Designing an antibody Fv against a bacterial cupin

The target is a bacterial cupin, or possibly one domain of it: MDIKNYFVNSEIKTKDFGNGIRRKILSYNDNLMIVEVYFDENAEMEVHAHPHEQITYIIEGEFEFNIDGNKRICKPGDSTYKQANIKHGAVCRKKGKLIDIFTPCRQDFLDKQ

The starting antibody Fv is: VH: EVKLEESGGGLVQPGGSMKLSCAASGFMVNMYSLDWVRQSPEKGLEWVAEIRYKDDEIATNYAESVKGRFTISRDDSRSVVYLQMNNLKPEDTGIYYCTGPFDFYWGQGTTLTVSS VL: DIVLTQSPASLAVSLGQRATISCRASESVKDETIQQLNWFQQKAGQPPKFLIYAAKRLLSGVPARFSGSGSGTDFSLIIHPVEEDDTAVYFCQQVKKLPITFGGGTKLEIK

In silico complex, binder last:
């Protein structure tokens, strides 16, 4: 059984949710997932929680994160850590792009085949 | 807290119609696929239909046994998913669950009985 | 369609012992990245509750005494040590290929 090691960004379809957020699922297995997320200015990822641990890294733009009620502005090069089940959300203040890394894999981002 | 709440079940005669609703909250509903799954003593758990978010190339999928009779739809502004069921048959009898994201969450179910 | 066959149909296990539930698929449920097999628990009068995805990954909040194993076509759900709260029917589900299908269930009782 061959393990997929290479995920070519230009071959991956961007999902546009119609709310100012677009997501591209990059590489993953059952334990790890990395995604690229694009936000229009003022687009909001509402406060939510999930069992996965998450790291976010800011590539472009400016984001106000709300992690367990603590709000902070993150700029390119900044990162956040979210432990399992912690409430978190973000508002895009300047149109931008970020990377999310999850463990385990966000199966809920993958539609059933 | 993720919550899925089904409604609209009841008793209906063969050949009749019924519309189920699923009120969803606690997550950004427009970013996820949602499904209907039914359960009966005779057939166990049976996937019925899925609806993906609108920007997907394939928006809906159906089990062969319901294709042409059932229509899944969504109203993301109200965070509701619907299942319109037409030409109902006794074998459609069961508990209907709304599920998602990725069946991580299930509602309590709503019971449909198709009987004379 | 991918048919999932569970065995046994029912079992009774003493408190604190090991329960092993088998699920066999009529064809491989592995894609290039993930074993597309999930496990659910259903207690009487309740909807199914998600336990395990990707054959072996526990959903947060599921006790560590649950574990999953297997690949391709042969999978197991293992409960050790078995507790009173584990009385339920357990289902496997494949999500590799439409239509999505479930196993027939395995009823677990605690002696």
């Amino acid at each position: 059984m061959d393990i997929k090691n290479y995920f070519v960004n230009s071959e991956i379809k961007t999902k546009d949710f119609g709310n100012g957020i677009r997501r591209k699922i990059l590489s993953y297995n059952d334990n790890l997932m990395i995604v690229e997320v694009y936000f229009d200015e003022n687009a909001e990822m509402e406060v939510h929680a999930h069992p996965h641990e998450q790291i976010t890294y800011i590539i472009e733009g400016e984001f106000e994160f709300n992690i367990d009620g603590n709000k902070r502005i993150c700029k390119p090069g900044d990162s956040t850590y979210k432990q399992a089940n912690i409430k978190h959300g973000a508002v895009c203040r300047k149109k931008g792009k970020l990377i999310d890394i999850f463990t385990p894999c966000r199966q809920d981002f993958l539609d059933k085949q | 807290e993720v919550k899925l709440e089904e409604s609209g079940g009841g008793l209906v005669q063969p050949g009749g119609s019924m519309k189920l609703s699923c009120a969803a909250s606690g997550f950004m509903v427009n970013m996820y696929s949602l499904d209907w799954v039914r359960q009966s003593p005779e057939k166990g758990l049976e996937w019925v239909a899925e609806i993906r978010y609108k920007d997907d190339e394939i928006a809906t999928n159906y089990a062969e046994s319901v294709k042409g009779r059932f229509t899944i739809s969504r109203d993301d502004s109200r965070s509701v998913v619907y299942l319109q069921m037409n030409n109902l048959k006794p074998e459609d009898t069961g508990i209907y669950y709304c599920t998602g994201p990725f069946d991580f969450y299930w509602g309590q179910g709503t019971t449909l009985t198709v009987s004379s | 369609d991918i048919v999932l066959t569970q065995s046994p149909a029912s079992l009774a296990v003493s408190l604190g012992q090991r329960a092993t539930i088998s699920c066999r698929a009529s064809e491989s449920v592995k894609d290039e990245t993930i074993q597309q097999l999930n496990w659910f628990q259903q207690k009487a009068g309740q909807p199914p509750k998600f336990l395990i995805y990707a054959a072996k990954r526990l959903l947060s909040g599921v006790p560590a005494r649950f574990s999953g194993s297997g690949s391709g076509t042969d999978f197991s759900l293992i409960i050790h040590p078995v507790e009173e709260d584990d009385t339920a029917v357990y289902f496997c589900q494949q999500v590799k290929k439409l239509p999505i299908t479930f196993g027939g269930g395995t009823k677990l009782e605690i002696k």

Residues are numbered sequentially along each chain. Both the structures and the verdicts on whether binding strengthens, weakens or holds come from computation, not measurement.

Let's look at the site. The heavy chain meets a patch of target strands around Lys15, Phe17 and Met45. The light chain lies against target Tyr28 and the loop carrying Asp30 and Asn31. Both chains reach the target's C-terminal stretch, from Gln107 to Gln113, which is rich in charged side chains. Each trial is built on the best design so far, the reference, and compared with it.

1. Light-chain K30N ranks better. The lysine, in CDR-L1, rests against target Met1, while the asparagine makes no lasting contact. The contacts do not explain the gain, though removing a positive charge near the target's N-terminus may help. This becomes the reference.

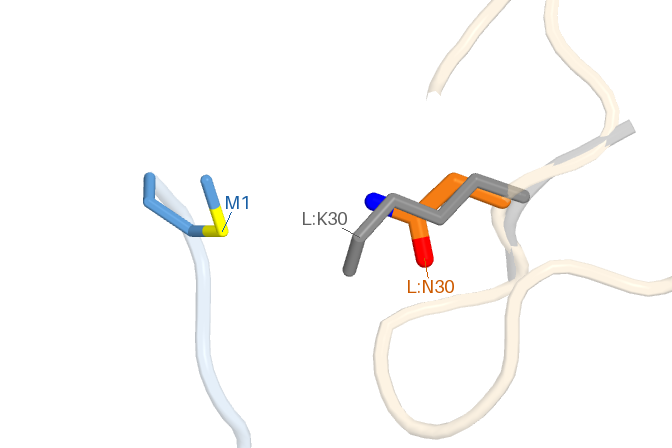
Light-chain K30N is shown near target Met1, with the old side chain in gray, the new one in orange and the target in blue. These views use one predicted model apiece and draw its polar contacts as dashes; the discussion ignores those that don't recur across predictions.

2. Heavy-chain P101G is predicted to be harmless. Proline and glycine alike only graze target Asp108 from CDR-H3. Elsewhere, heavy-chain Arg52 loses its salt bridge to target Asp111 and heavy-chain Phe104 leaves target Asp108, at no evident net cost. With nothing gained, we keep proline.

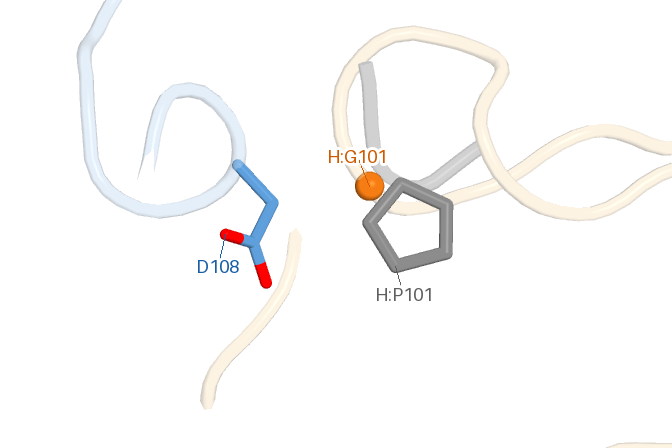
Heavy-chain P101G is shown beside target Asp108.

3. With heavy-chain M31F + F102S and light-chain T33M, predicted affinity falls sharply. In the reference, heavy-chain Met31 lies against target Phe17 and Met45, heavy-chain Phe102 against target Gln107, Asp108 and Lys112, and light-chain Thr33 against target Tyr28. The variant cannot be placed reliably. Crowding by the larger side chains or loss of the CDR-H3 ring could be responsible, and the reference stands.

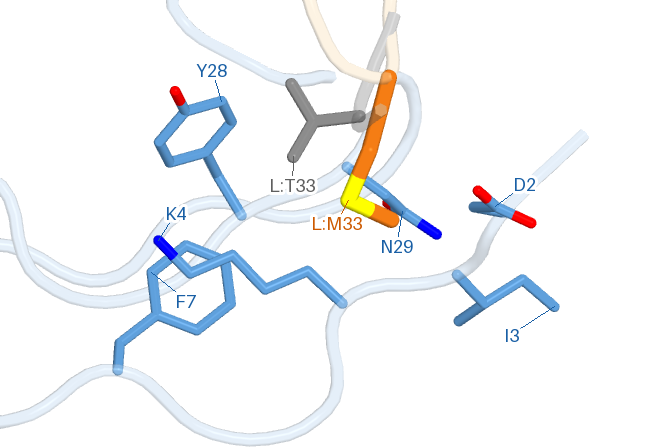
Light-chain T33M is shown with target Asp2, Ile3, Lys4, Phe7, Tyr28 and Asn29.

4. Heavy-chain D56N with light-chain I34F + R57Q ranks far worse and is dropped. No dependable complex emerges, so we reason from the old contacts. Neutralizing heavy-chain Asp56 should ease repulsion from target Asp111. However, light-chain Ile34 nestles among target Tyr28, Asn29, Asp30 and Gln107, where a ring may not fit, and glutamine cannot reproduce the salt bridge from light-chain Arg57 to target Asp30.

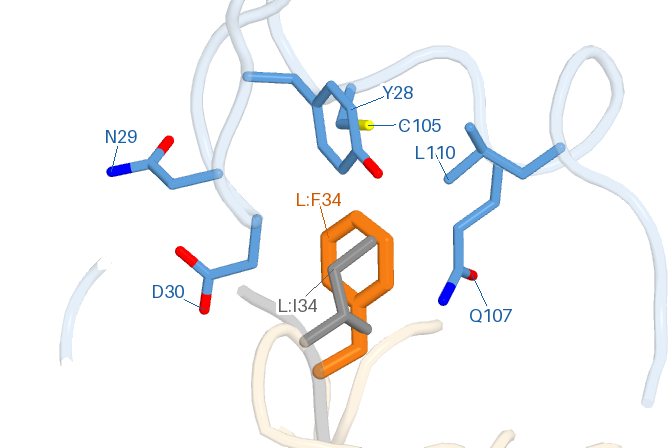
Light-chain I34F is shown among target Tyr28, Asn29, Asp30, Cys105, Gln107 and Leu110.

5. Heavy-chain E50K with light-chain I34N is expected to hurt badly. Heavy-chain Glu50 sits at the edge of target Lys112, so the substitution brings positive charge toward positive charge. Asparagine, meanwhile, makes the well-packed light-chain position 34 polar. Either could explain why the pose becomes uncertain, and we keep neither.

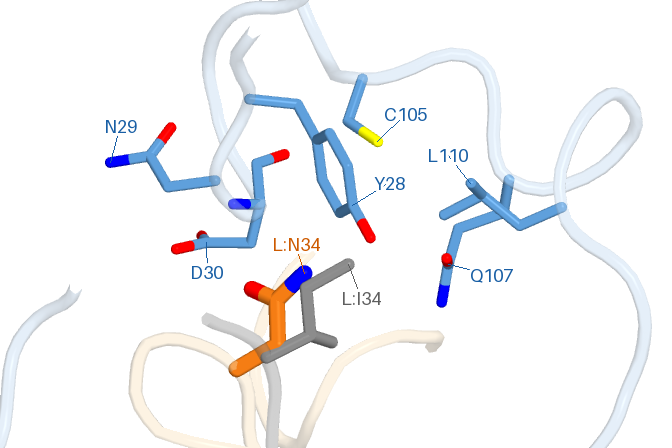
Light-chain I34N, laid onto the earlier design's pose, is shown with target Tyr28, Asn29, Asp30, Cys105, Gln107 and Leu110.

6. For heavy-chain D103N with light-chain Y53T + K96G, predicted binding is much weaker. Heavy-chain Asp103 loses the charge that pairs with target Lys112, and the light-chain framework loses a ring that rests on target Gln107. Light-chain Lys96 only brushes target Gln113, but glycine could loosen CDR-L3. Without a trustworthy structure these remain guesses, and the reference is unchanged.

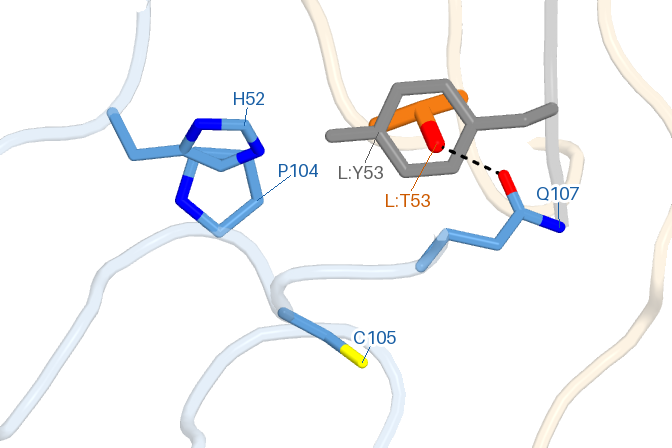
Light-chain Y53T is shown with target His52, Pro104, Cys105 and Gln107.

7. Heavy-chain R52K with light-chain I34V + R57Y ranks far worse. Heavy-chain Arg52 engages both target Asp111 and the backbone of target Lys112, which the shorter lysine may not manage. Valine trims the packing at light-chain position 34, and tyrosine removes a charge facing target Asp30. The model finds no convincing arrangement, and we discard the set.

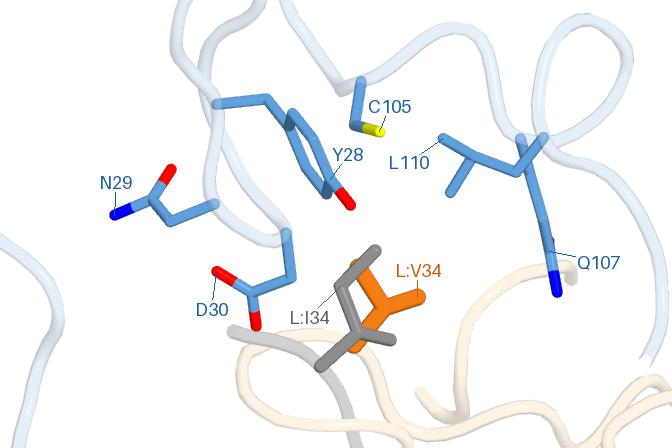
Light-chain I34V is shown among target Tyr28, Asn29, Asp30, Cys105, Gln107 and Leu110.

8. Heavy-chain M28L + P101R is predicted to be very harmful. Met28, in CDR-H1, lies along target Met45 and Glu46, and branched leucine may follow that surface less well. Position 101 tolerates glycine, but a long, charged arginine may find no room. The placement is too doubtful to tell, and neither is kept.

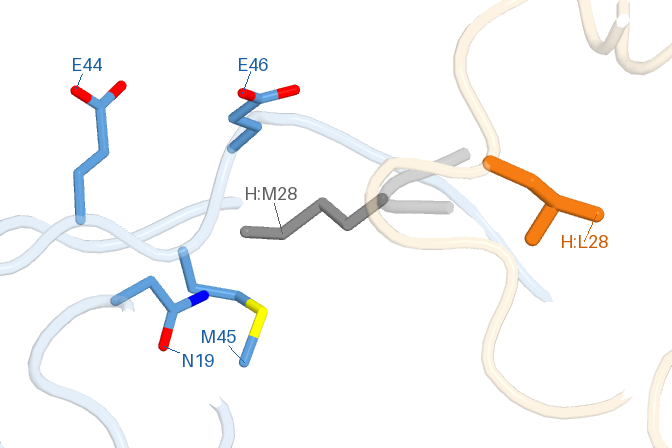
Heavy-chain M28L, laid onto the earlier design's pose, is shown with target Asn19, Glu44, Met45 and Glu46.

9. Light-chain R57K + V95I + L98I leaves predicted affinity about level. Lys57 keeps the hydrogen bond to target Asn31 and touches target Asp30, though without the salt bridge. In CDR-L3, Ile95 shifts from target Lys112 to Gln107, while Ile98 takes up contact with that lysine. Heavy-chain Arg52 again lets go of target Asp111, and light-chain Ala54 gains a backbone hydrogen bond to target Gln107. The trades seem to cancel, so the reference stays.

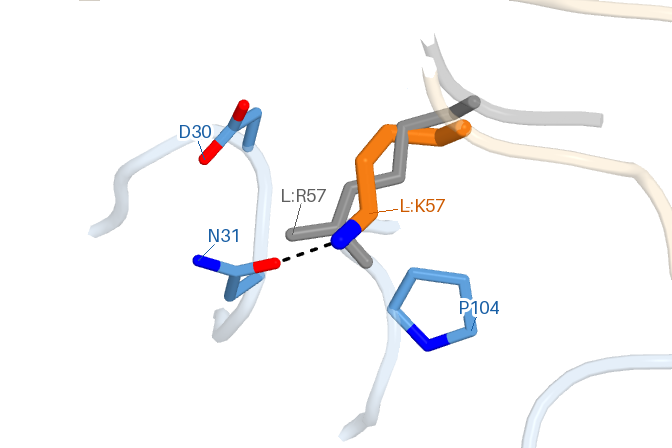
Light-chain R57K is shown with target Asp30, Asn31 and Pro104.

10. Heavy-chain D55A with light-chain A54S ranks worse. In CDR-H2, alanine touches target Lys15, Asp16 and Phe17, but cannot make the aspartate's hydrogen bond to the Asp16 backbone. Light-chain Ser54 adds a hydrogen bond to target Gln107, while light-chain Thr33 slips off target Tyr28. The new contacts apparently fail to repay the losses, and we leave both substitutions behind.

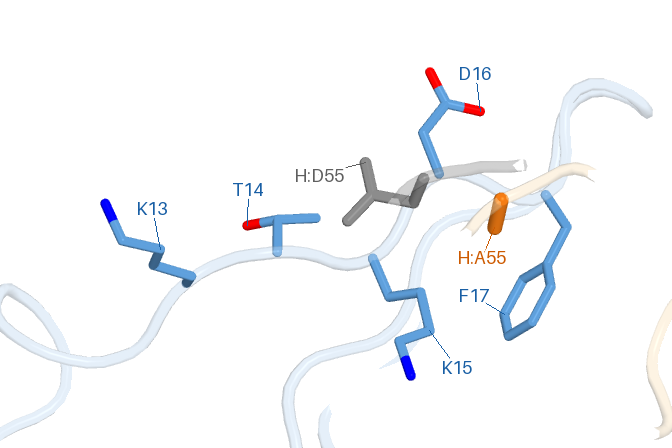
Heavy-chain D55A is shown along target Lys13 through Phe17.

11. With light-chain E32R + Q36R, predicted affinity rises. Glu32 makes only glancing contact with the target's N-terminal residues in the reference. Arg32 lies against target Phe7 and Tyr28 and hydrogen-bonds to the tyrosine, despite the like charge of target Lys4 nearby. Arginine's long chain and flat tip suit aromatic surfaces. Arg36 exchanges glutamine's hydrogen bond to target Gln107 for one to the Asp111 backbone. Light-chain Thr33 and Lys96 also gain bonds to the target backbone, although heavy-chain Asp35 loses its salt bridge to target Lys112. The pair shares the credit and enters the reference.

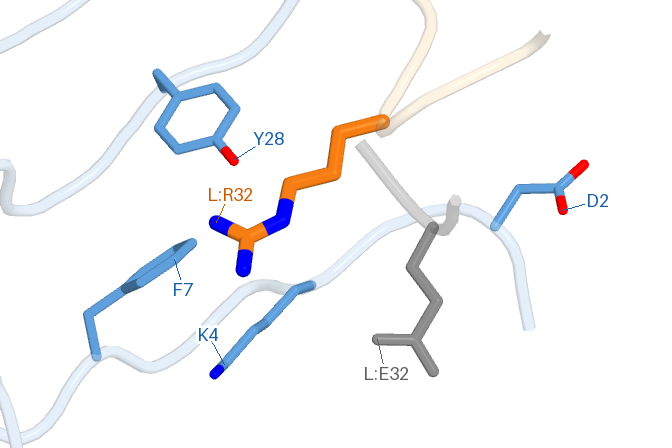
Light-chain E32R is shown with target Asp2, Lys4, Phe7 and Tyr28.

12. Heavy-chain R52Y with light-chain Y53W + L98Q ranks far worse. Light-chain Trp53 does settle against target Pro51, His52 and Pro104. But heavy-chain Tyr52 merely leans on target Lys112, giving up the arginine's salt bridge and backbone bond. Light-chain Gln98 loses leucine's packing on target Lys112 and its backbone bond to Gln113, and light-chain Arg36 releases target Asp111. A loosened hold on the target's tail is a plausible cause, and the reference stands.

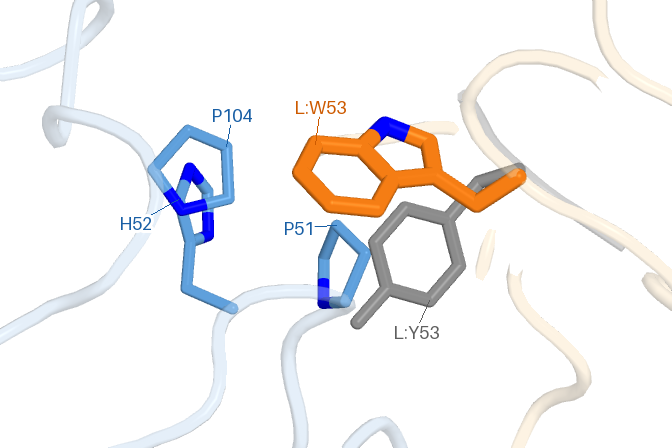
Light-chain Y53W is shown with target Pro51, His52 and Pro104, the old binder laid onto the new pose.

13. Heavy-chain D56W with light-chain I34R is expected to hurt severely and is set aside. Tryptophan removes the like charge near target Asp111 but adds considerable bulk. Arginine puts a long, charged side chain where isoleucine fits against target Tyr28, Asn29, Asp30 and Cys105. No credible pose results. Position 34 is a recurring suspect, though it is never changed alone.

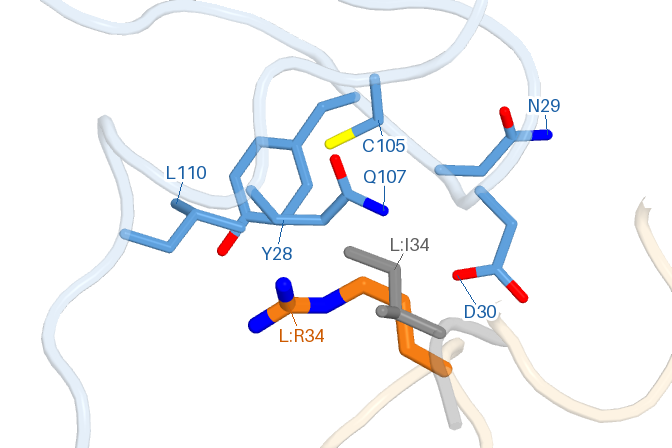
Light-chain I34R is shown among target Tyr28, Asn29, Asp30, Cys105, Gln107 and Leu110.

14. Light-chain K96Y ranks about the same. Tyrosine preserves the backbone-to-backbone hydrogen bond with target Gln113 and adds packing and a further hydrogen bond there. Contacts with an exposed terminal residue may simply be worth little. The reference keeps lysine.

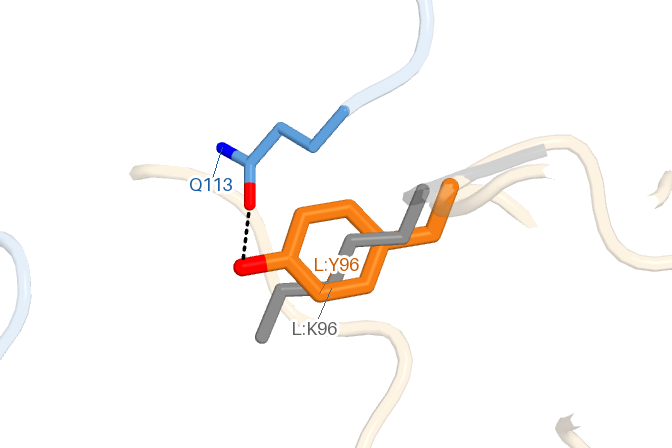
Light-chain K96Y is shown beside target Gln113.

15. For heavy-chain N30F with light-chain D31L + K96Y, predicted binding is stronger. Heavy-chain Phe30 trades a hydrogen bond to the target Phe17 backbone for packing on that residue, and still touches target Asn19. Light-chain Leu31 rests on target Tyr28, which the aspartate only skims. Heavy-chain Tyr32 engages target Asp108 and heavy-chain Asp35 regains target Lys112, while the light-chain arginines lose their bonds to target Tyr28 and Asp111. Since K96Y alone is neutral, the gain probably comes from covering the target's aromatic residues with nonpolar side chains, though neither Phe30 nor Leu31 is isolated. All three substitutions join the reference.

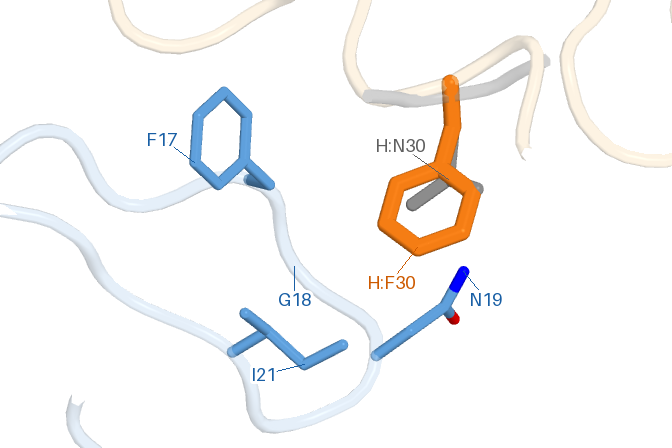
Heavy-chain N30F is shown with target Phe17, Gly18, Asn19 and Ile21.

16. Heavy-chain D55A with light-chain R57Y is predicted to be harmful. Alanine again forfeits the bond to the target Asp16 backbone. Tyrosine hydrogen-bonds to target Asp30, but the arginine's salt bridge and its bond to target Asn31 are gone. Heavy-chain Tyr32 and Pro101 also leave target Asp108. A new salt bridge from heavy-chain Asp56 to target Lys15 apparently cannot compensate, so we keep the reference.

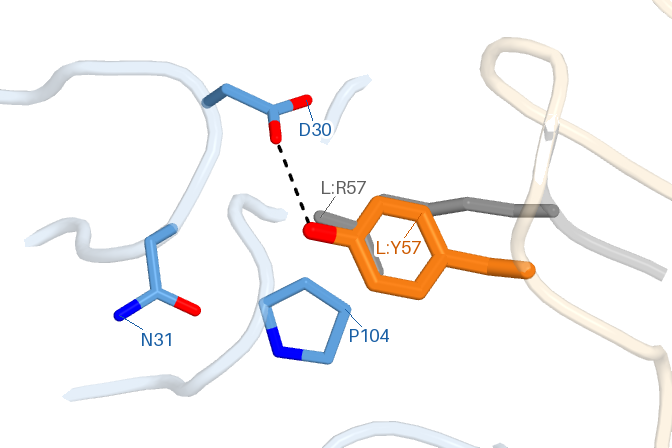
Light-chain R57Y is shown with target Asp30, Asn31 and Pro104.

The best design is therefore that of trial 15, carrying heavy-chain N30F and light-chain K30N + D31L + E32R + Q36R + K96Y. It ranks far better than the start, and its interface is predicted with confidence.

Its sequence is: VH: EVKLEESGGGLVQPGGSMKLSCAASGFMVFMYSLDWVRQSPEKGLEWVAEIRYKDDEIATNYAESVKGRFTISRDDSRSVVYLQMNNLKPEDTGIYYCTGPFDFYWGQGTTLTVSS VL: DIVLTQSPASLAVSLGQRATISCRASESVNLRTIQRLNWFQQKAGQPPKFLIYAAKRLLSGVPARFSGSGSGTDFSLIIHPVEEDDTAVYFCQQVYKLPITFGGGTKLEIK

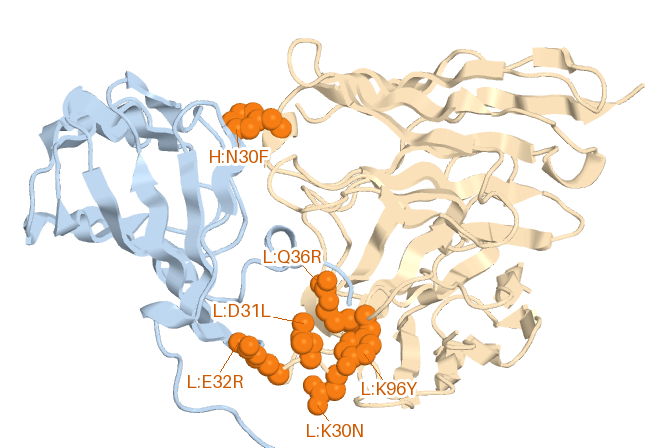
The final complex is shown with the target in pale blue, the binder in pale orange and the side chains that differ from the start as orange spheres.

So what does this target want? The predictions favor covering its aromatic patches. Heavy-chain Phe30 and Met31 lie over target Phe17, with Met28 alongside on target Met45, while light-chain Leu31 and Arg32 cover target Tyr28. Beside them, isoleucine looks safest at light-chain position 34, and asparagine is preferred to lysine at light-chain position 30.

They also favor polar partners around those patches: acidic heavy-chain Asp35 and Glu50 for target Lys112, heavy-chain Arg52 and light-chain Arg36 for the backbone of the target's tail, heavy-chain Asp55 for the target Asp16 backbone, and a basic residue at light-chain position 57 for target Asp30 and Asn31.

The predictions argue against replacing light-chain Ile34 or Tyr53, removing acidic groups or adding positive charge near target Lys112, and giving up the hydrogen bonds of heavy-chain Arg52 and Asp55. These warnings come from combined substitutions, so they mark suspects without proving individual causes.